# A nanobody against an elongation factor EFG domain-containing protein

Our target is an elongation factor EFG domain-containing protein from an Actinomycetes bacterium.

The target sequence: MAFKIAASMAFKKGVADASPIILEPIMELEISVPEEYMGDIIGDINSKRGKIISISAEKNNQLIKASVPQSETFNYAVDLKSMTQGRGIFRQKFSHYDELPHNLAEIIIEERKKQQDAE

The starting nanobody, numbered sequentially along its chain: QVQLQESGGGLVQPGGSLRLSCAASGRTEGILSASWFRQAPGKEREFVATAIWINGLAFYADSVQGRFTVSRDNAKNTVYLQMNSLKPEDTAVYYCAILVRYSPTSRERYWGQGTQVTVSS

Folding the sequences together gives this model.
């Protein structure tokens, strides 16, 4: 299970309201690619709801550090090799949990309700 | 099926400024990023700058940080490179590149033809 459910408290006039917040694991990626692929990597990371943390020169390549939701990283090795014609390499590690965007959280909450009702 | 056309290159003296434009036409729905690269004679193509299409956030090579600004106009499908404090080392053919997403599994990169920038006293 890649997601984590947490409760939050929202206080309104005279009413305590607990609503679920879904947390998703965020991975830190270190990506090394030839300079010509920088635009592709940056654009692709953004399309995966990622954020670029840093870019630095590394001998003959560029080193890109990024944070990317784990759900977007399962096929990254294949994606990276395809985008970089086999020349890109990467490492990844778990970084932290972050709040899942509301629209995606609503979908997951609704799917779990349907699954629970069917059981 | 995206065509890219760069313009705005030319001859300028050191310390001068130029503004490059890259207009995208064709099937341009789904642009993810727009980038500038450059290639000097006898050298490999190098990264200059990228703008993320949806929010305009920009990233730069160290060699141009603080002197160049990339921006885009979503309505015109155009990316710009404002180049200030130009140096002879900035002399190169400048290319724009656009990464386009057509489906969850299909992305393509398109290149322009290039525009010459010459910085010479």
């Amino acid at each position: 299970m890649a997601f984590k459910i947490a409760a939050s408290m929202a206080f309104k006039k005279g009413v305590a309201d607990a609503s679920p917040i879904i947390l998703e694991p965020i991975m830190e990626l270190e990506i090394s690619v030839p300079e010509e692929y920088m635009g592709d990597i940056i654009g692709d990371i953004n399309s995966k709801r990622g954020k670029i943390i840093s870019i630095s020169a590394e001998k003959n390549n560029q080193l890109i550090k990024a944070s990317v939701p784990q759900s977007e990283t399962f096929n990254y090795a294949v994606d990276l090799k395809s985008m970089t014609q086999g020349r890109g390499i990467f490492r990844q590690k778990f970084s932290h949990y972050d709040e899942l965007p509301h629209n995606l959280a609503e979908i997951i909450i609704e799917e779990r309700k349907k699954q629970q009702d069917a059981e | 099926q995206v065509q890219l056309q760069e313009s705005g290159g030319g001859l300028v003296q050191p310390g001068g400024s130029l503004r490059l434009s890259c207009a995208a036409s064709g099937r341009t729905e789904g642009i993810l990023s727009a980038s500038w690269f450059r290639q000097a004679p006898g050298k490999e193509r190098e990264f200059v700058a990228t703008a993320i299409w949806i929010n305009g956030l920009a990233f730069y090579a160290d060699s141009v940080q603080g002197r160049f600004t990339v921006s885009r106009d979503n309505a015109k499908n155009t990316v710009y490179l404002q180049m200030n404090s130009l140096k002879p080392e900035d002399t190169a053919v400048y290319y724009c590149a656009i990464l386009v997403r057509y489906s969850p599994t299909s992305r393509e990169r398109y290149w322009g033809q290039g525009t010459q920038v010459t910085v010479s006293s």

Every structure and binding outcome here is a computed prediction, untested by experiment.

## R107P+R109Y

We begin with R107P+R109Y, whose predicted effect on binding is a reduction from our baseline, the starting design. Both swaps remove a positive charge from the binder's CDR3 loop. Neither design settles into a reliable position on the target, so contacts cannot explain the drop.

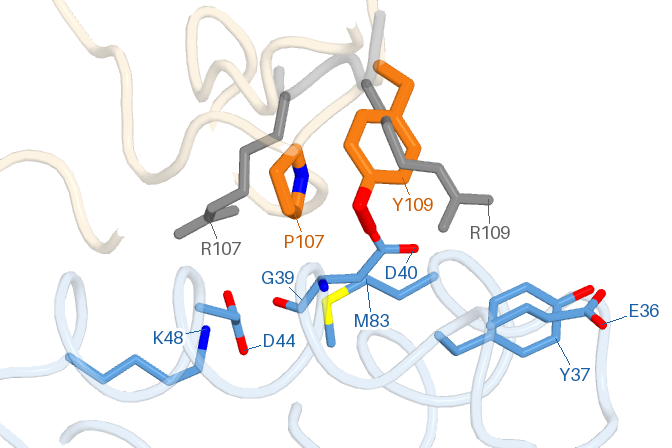
R107P+R109Y near target Glu36, Tyr37, Asp40 and Asp44, with old side chains in gray, new ones in orange and target residues in blue. Here and below, any dashes link polar atoms that lie close in one sampled model; a bond that most other predictions lack is treated as absent in the text.

## Y102L+E108K

Put simply, Y102L+E108K is predicted to make this binder stick far more tightly. We now have a credible complex, yet neither new CDR3 residue, Leu102 or Lys108, keeps steady contact with the target. Perhaps the loop changes shape, or the added positive charge suits an acidic surface, but we cannot separate the swaps. Both enter the baseline.

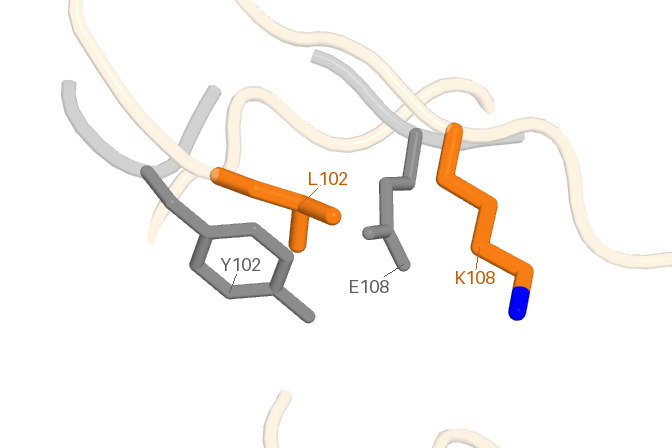
Y102L+E108K, with no target residue near enough to draw.

## S35T+R101Q

The binder bearing S35T+R101Q underperforms the baseline in the prediction. In CDR1, Ser35 only grazes target Gly39, while threonine rests against it. In CDR3, Arg101 hydrogen-bonds to target Ser47, while the shorter glutamine finds no lasting partner. The lost bond may outweigh the closer fit, though neither swap is tested alone.

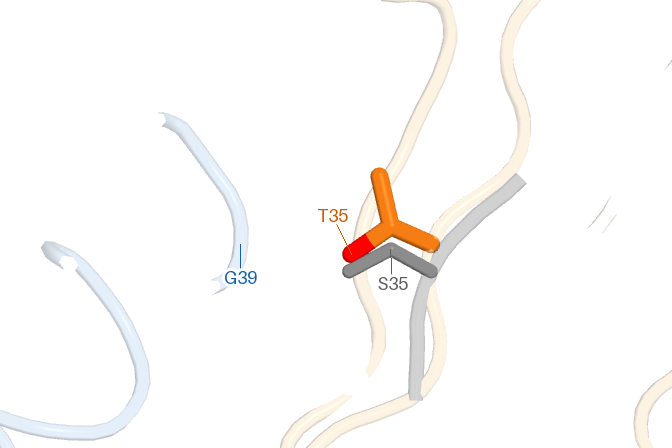
S35T beside target Gly39.

## I52R+I54S

As for I52R+I54S, we expect much looser binding. In CDR2, the binder's Ile52 lies against target Ile42 and Asn46, and its Ile54 just brushes that asparagine. The mutant has no dependable placement. A long, charged arginine could fit poorly against the target's isoleucine, but this pair alone cannot tell us which swap matters.

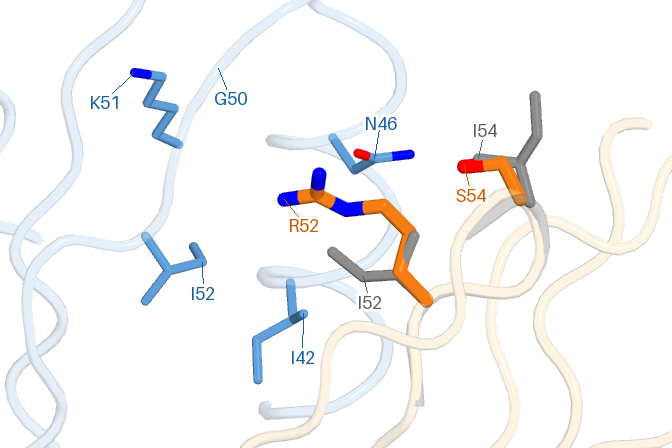
I52R+I54S laid onto the baseline's pose, near target Ile42 and Asn46.

## S33E

Compared with the baseline, the binder carrying S33E shows a large loss of predicted affinity. Ser33, in CDR1, hydrogen-bonds to the backbone of target Gly39; with glutamate, the complex becomes uncertain. Glycine lets a partner come very close to the helix, and a longer, negative side chain probably fits badly there, especially beside target Asp40.

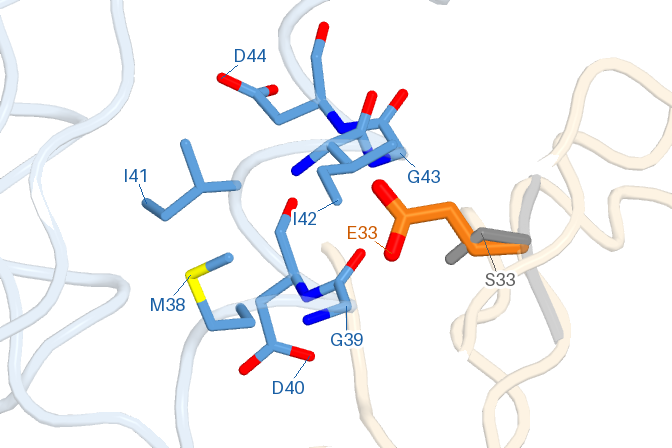
S33E laid onto the baseline's pose, near target Gly39, Asp40 and Gly43.

## R109A

Against the baseline, R109A likely loses on binding, by a wide margin. Look at what this CDR3 arginine does on the target: it hydrogen-bonds to the Glu36 backbone, leans on Tyr37 and Asp40, and forms a salt bridge with Asp40. Alanine has neither the reach nor the charge, which plausibly explains why no convincing complex remains.

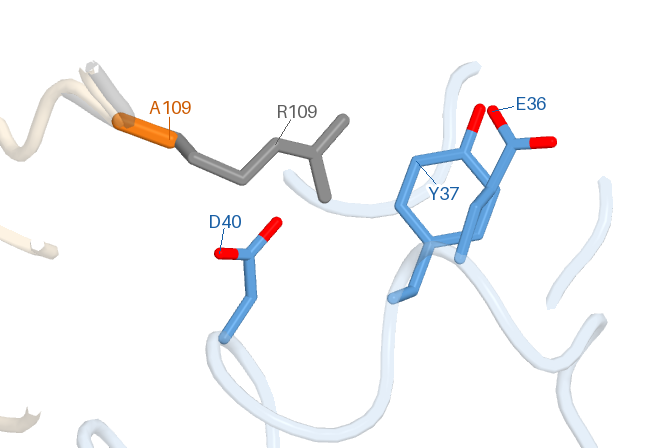
R109A laid onto the baseline's pose, facing target Glu36, Tyr37 and Asp40.

## S33G+F59Q

The computed effect of S33G+F59Q is a steep reduction in binding. Glycine removes the binder's hydroxyl near target Gly39. In CDR2, polar glutamine replaces Phe59, whose ring covers a hydrophobic patch of target Ile42, Ile52 and Ile55. Either change could be why the mutant's position is unresolved.

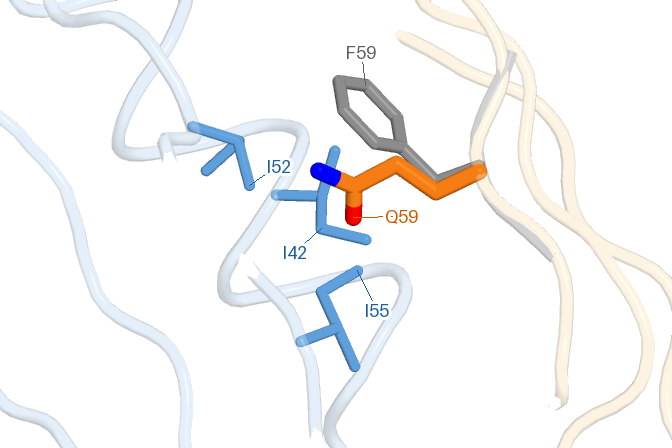
F59Q laid onto the baseline's pose, facing target Ile42, Ile52 and Ile55.

## R107T

In short, R107T should make the binder stick far less tightly, according to the prediction. Arg107, in CDR3, forms a salt bridge with target Asp44 and a hydrogen bond with Ser47, although it also sits near the target's positive Lys48. With short, neutral threonine, we lose a reliable pose. The arginine's attractions apparently outweigh that repulsion.

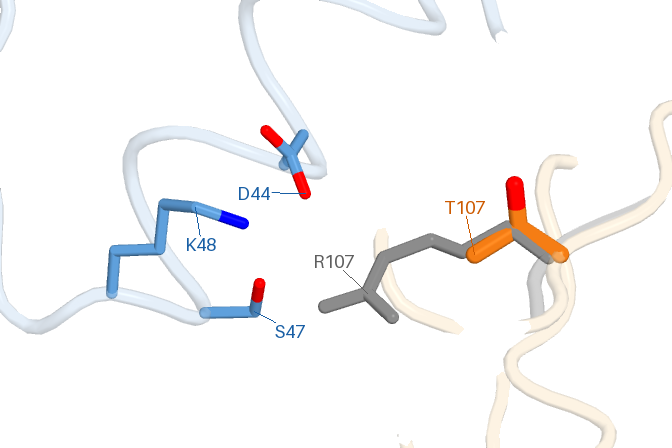
R107T laid onto the baseline's pose, near target Asp44, Ser47 and Lys48.

## F59V

The F59V mutant falls far short of the baseline in modelled binding, and its placement is uncertain. Valine keeps this CDR2 position hydrophobic, so that property alone seems insufficient. It probably takes something as broad as the phenylalanine ring to span the target's Ile42 on a helix and its Ile52 and Ile55 in strand structure.

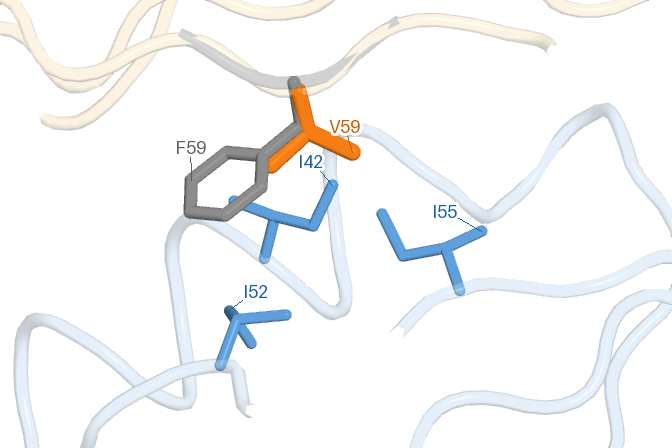
F59V laid onto the baseline's pose, facing target Ile42, Ile52 and Ile55.

## L99I

With L99I, the forecast is much looser binding. Leu99, in CDR3, sits against target Asp40 and Gly43, whereas the isoleucine mutant has no trustworthy pose. These side chains have the same atoms, so shape is the likely issue: isoleucine branches next to the backbone, where it may crowd the loop or the target helix.

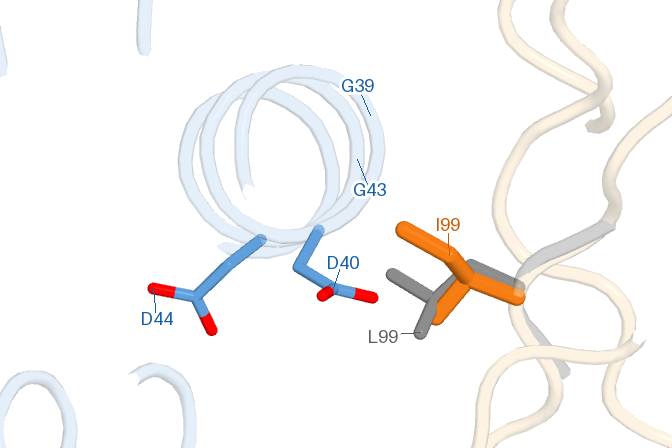
L99I near target Gly39, Asp40, Gly43 and Asp44.

## F59N+L99I

Relative to the baseline, F59N+L99I shows a large loss of computed affinity. Again there is no convincing complex. Small, polar asparagine is an unlikely cover for the target's isoleucine patch, but L99I causes a large predicted loss by itself, so we learn little about F59N.

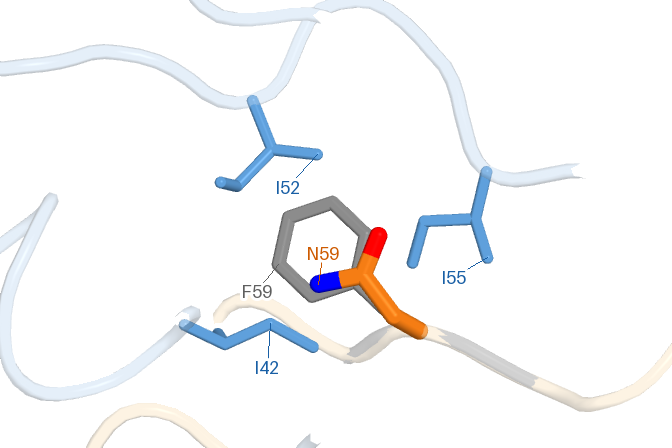
F59N laid onto the baseline's pose, facing target Ile42, Ile52 and Ile55.

## I54S

Against the baseline, I54S likely wins on binding. Where this CDR2 isoleucine only skims target Asn46, serine makes a hydrogen bond to it. A polar partner seems to suit the asparagine better, and we carry the swap forward. It also points to the arginine as the probable problem in I52R+I54S.

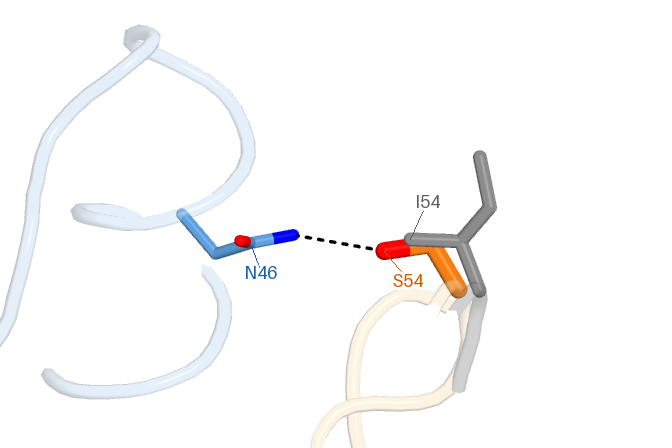
I54S beside target Asn46.

## L99F

The predicted effect of L99F on binding is a large improvement. Leucine contacts target Asp40 and Gly43; phenylalanine keeps Asp40 and trades Gly43 for Met83. An aromatic ring pairs well with methionine's flexible, sulfur-containing side chain, which may explain the gain. Elsewhere, binder Thr50 now meets target Gly39, while binder Arg107 gives up its hydrogen bond to target Ser47. Phe99 joins the baseline.

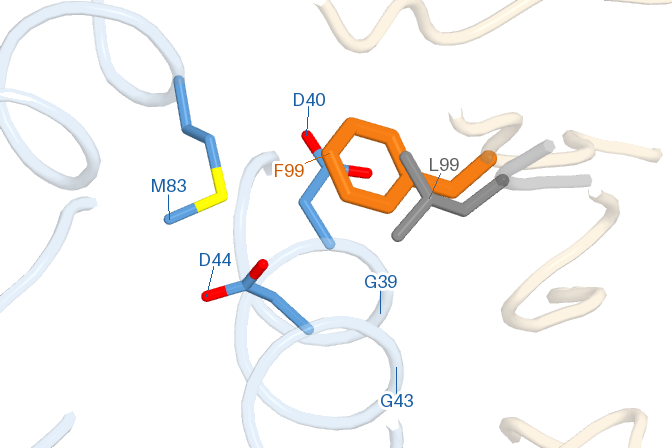
L99F among target Asp40, Gly43 and Met83.

## F99G

Simply put, F99G is expected to make the binder stick much less tightly. Glycine removes the ring that lies against target Asp40 and Met83, and the pose is no longer dependable. It probably leaves a gap in the interface and may also make CDR3 floppier.

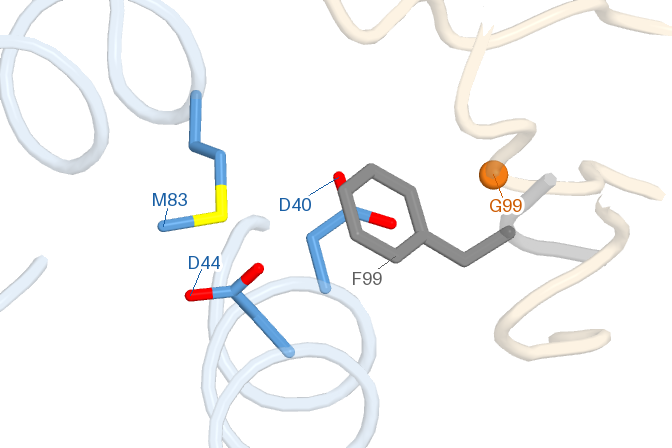
F99G near target Asp40, Asp44 and Met83.

## S54D

The binder bearing S54D performs about like the baseline in the prediction. Serine and aspartate both hydrogen-bond to target Asn46, suggesting that the bond matters more than the charge at this CDR2 position. With no clear gain, we keep serine.

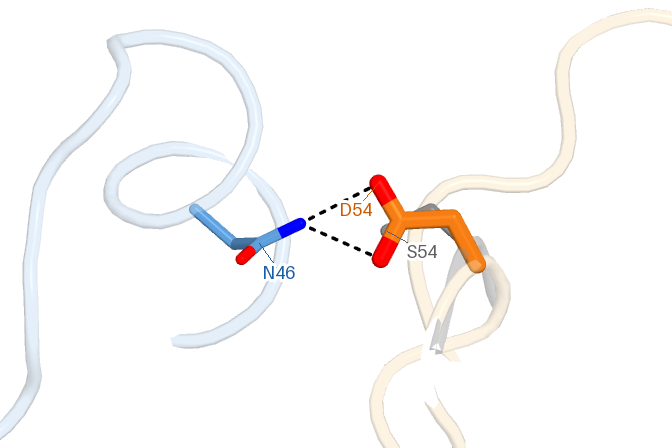
S54D beside target Asn46.

## I52F

Turning to I52F, the mutant is predicted to bind far more loosely. The binder's Ile52 fits against target Ile42 and Asn46, but with phenylalanine we cannot place the nanobody reliably. Together with the earlier arginine mutant, this suggests that this part of CDR2 has little room for a larger side chain.

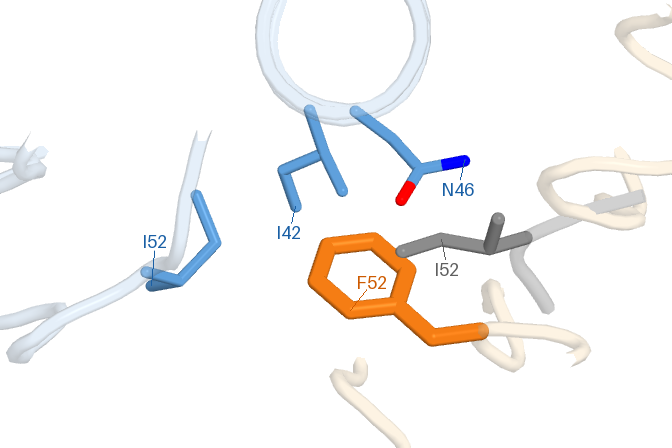
I52F near the target's Ile42, Asn46 and Ile52.

## F99I+R109K

In comparison to the baseline, F99I+R109K shows a large loss of predicted affinity. The binding arrangement becomes uncertain. Isoleucine removes the ring against target Asp40 and Met83. Lysine keeps the positive charge but lacks arginine's flat, branched tip for engaging target Glu36, Tyr37 and Asp40. Since isoleucine at binder position 99 has already fared poorly, we cannot say whether lysine alone would be tolerated.

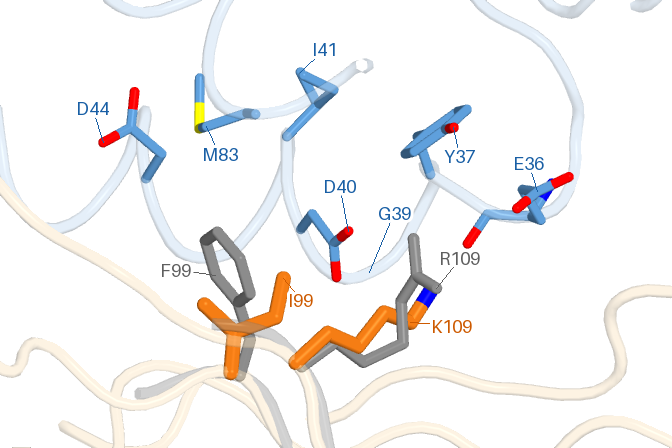
F99I+R109K laid onto the baseline's pose, near target Glu36, Tyr37, Asp40 and Met83.

## The resulting design

Our best design carries I54S+L99F+Y102L+E108K. It has a confidently modelled interface and is predicted to bind far better than the start.

Its sequence: QVQLQESGGGLVQPGGSLRLSCAASGRTEGILSASWFRQAPGKEREFVATAIWSNGLAFYADSVQGRFTVSRDNAKNTVYLQMNSLKPEDTAVYYCAIFVRLSPTSRKRYWGQGTQVTVSS

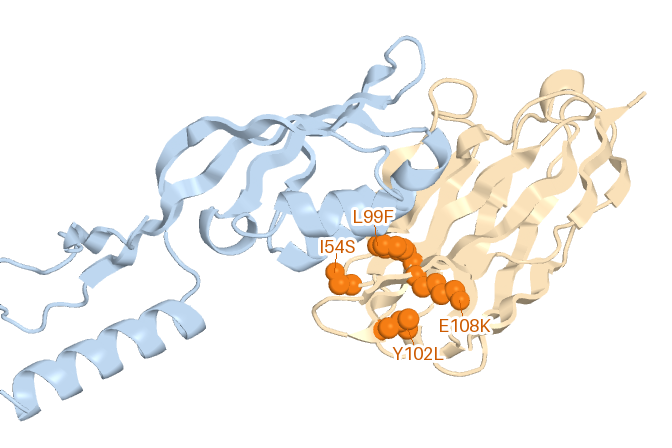
The whole final complex, with the target in pale blue, the binder in pale orange and side chains that differ from the start as orange spheres.

## What this target wants from a binder

The predictions favor a binder that lies along the target's helical stretch from Glu35 to Lys48 and meets its acidic residues with arginines. Binder Arg109 engages target Glu36, Tyr37 and Asp40. In the final design, binder Arg107 forms salt bridges with target Asp44 and Asp79 and touches Met83.

They also favor hydrophobic side chains of particular shapes: binder Phe59 over the target's isoleucine patch, binder Phe99 against target Asp40 and Met83, and the binder's more compact Ile52 against target Ile42 and Asn46.

Small polar residues fit elsewhere, with binder Ser33 at the backbone of target Gly39, and serine or aspartate at binder position 54 bonding to target Asn46. Binder Arg101 reaches target Ser47, and framework Phe37 and Phe47 meet the target's Glu35 to Met38 segment, though their individual contributions are untested. The Leu102 and Lys108 pair is worth keeping too, despite lacking steady contacts.

The predictions argue against shortening the arginines at binder positions 107 and 109, shrinking Phe59, enlarging residue 52, putting glutamate at 33, or placing isoleucine or glycine at 99. On this surface, they favor matching a side chain's shape as well as its chemistry.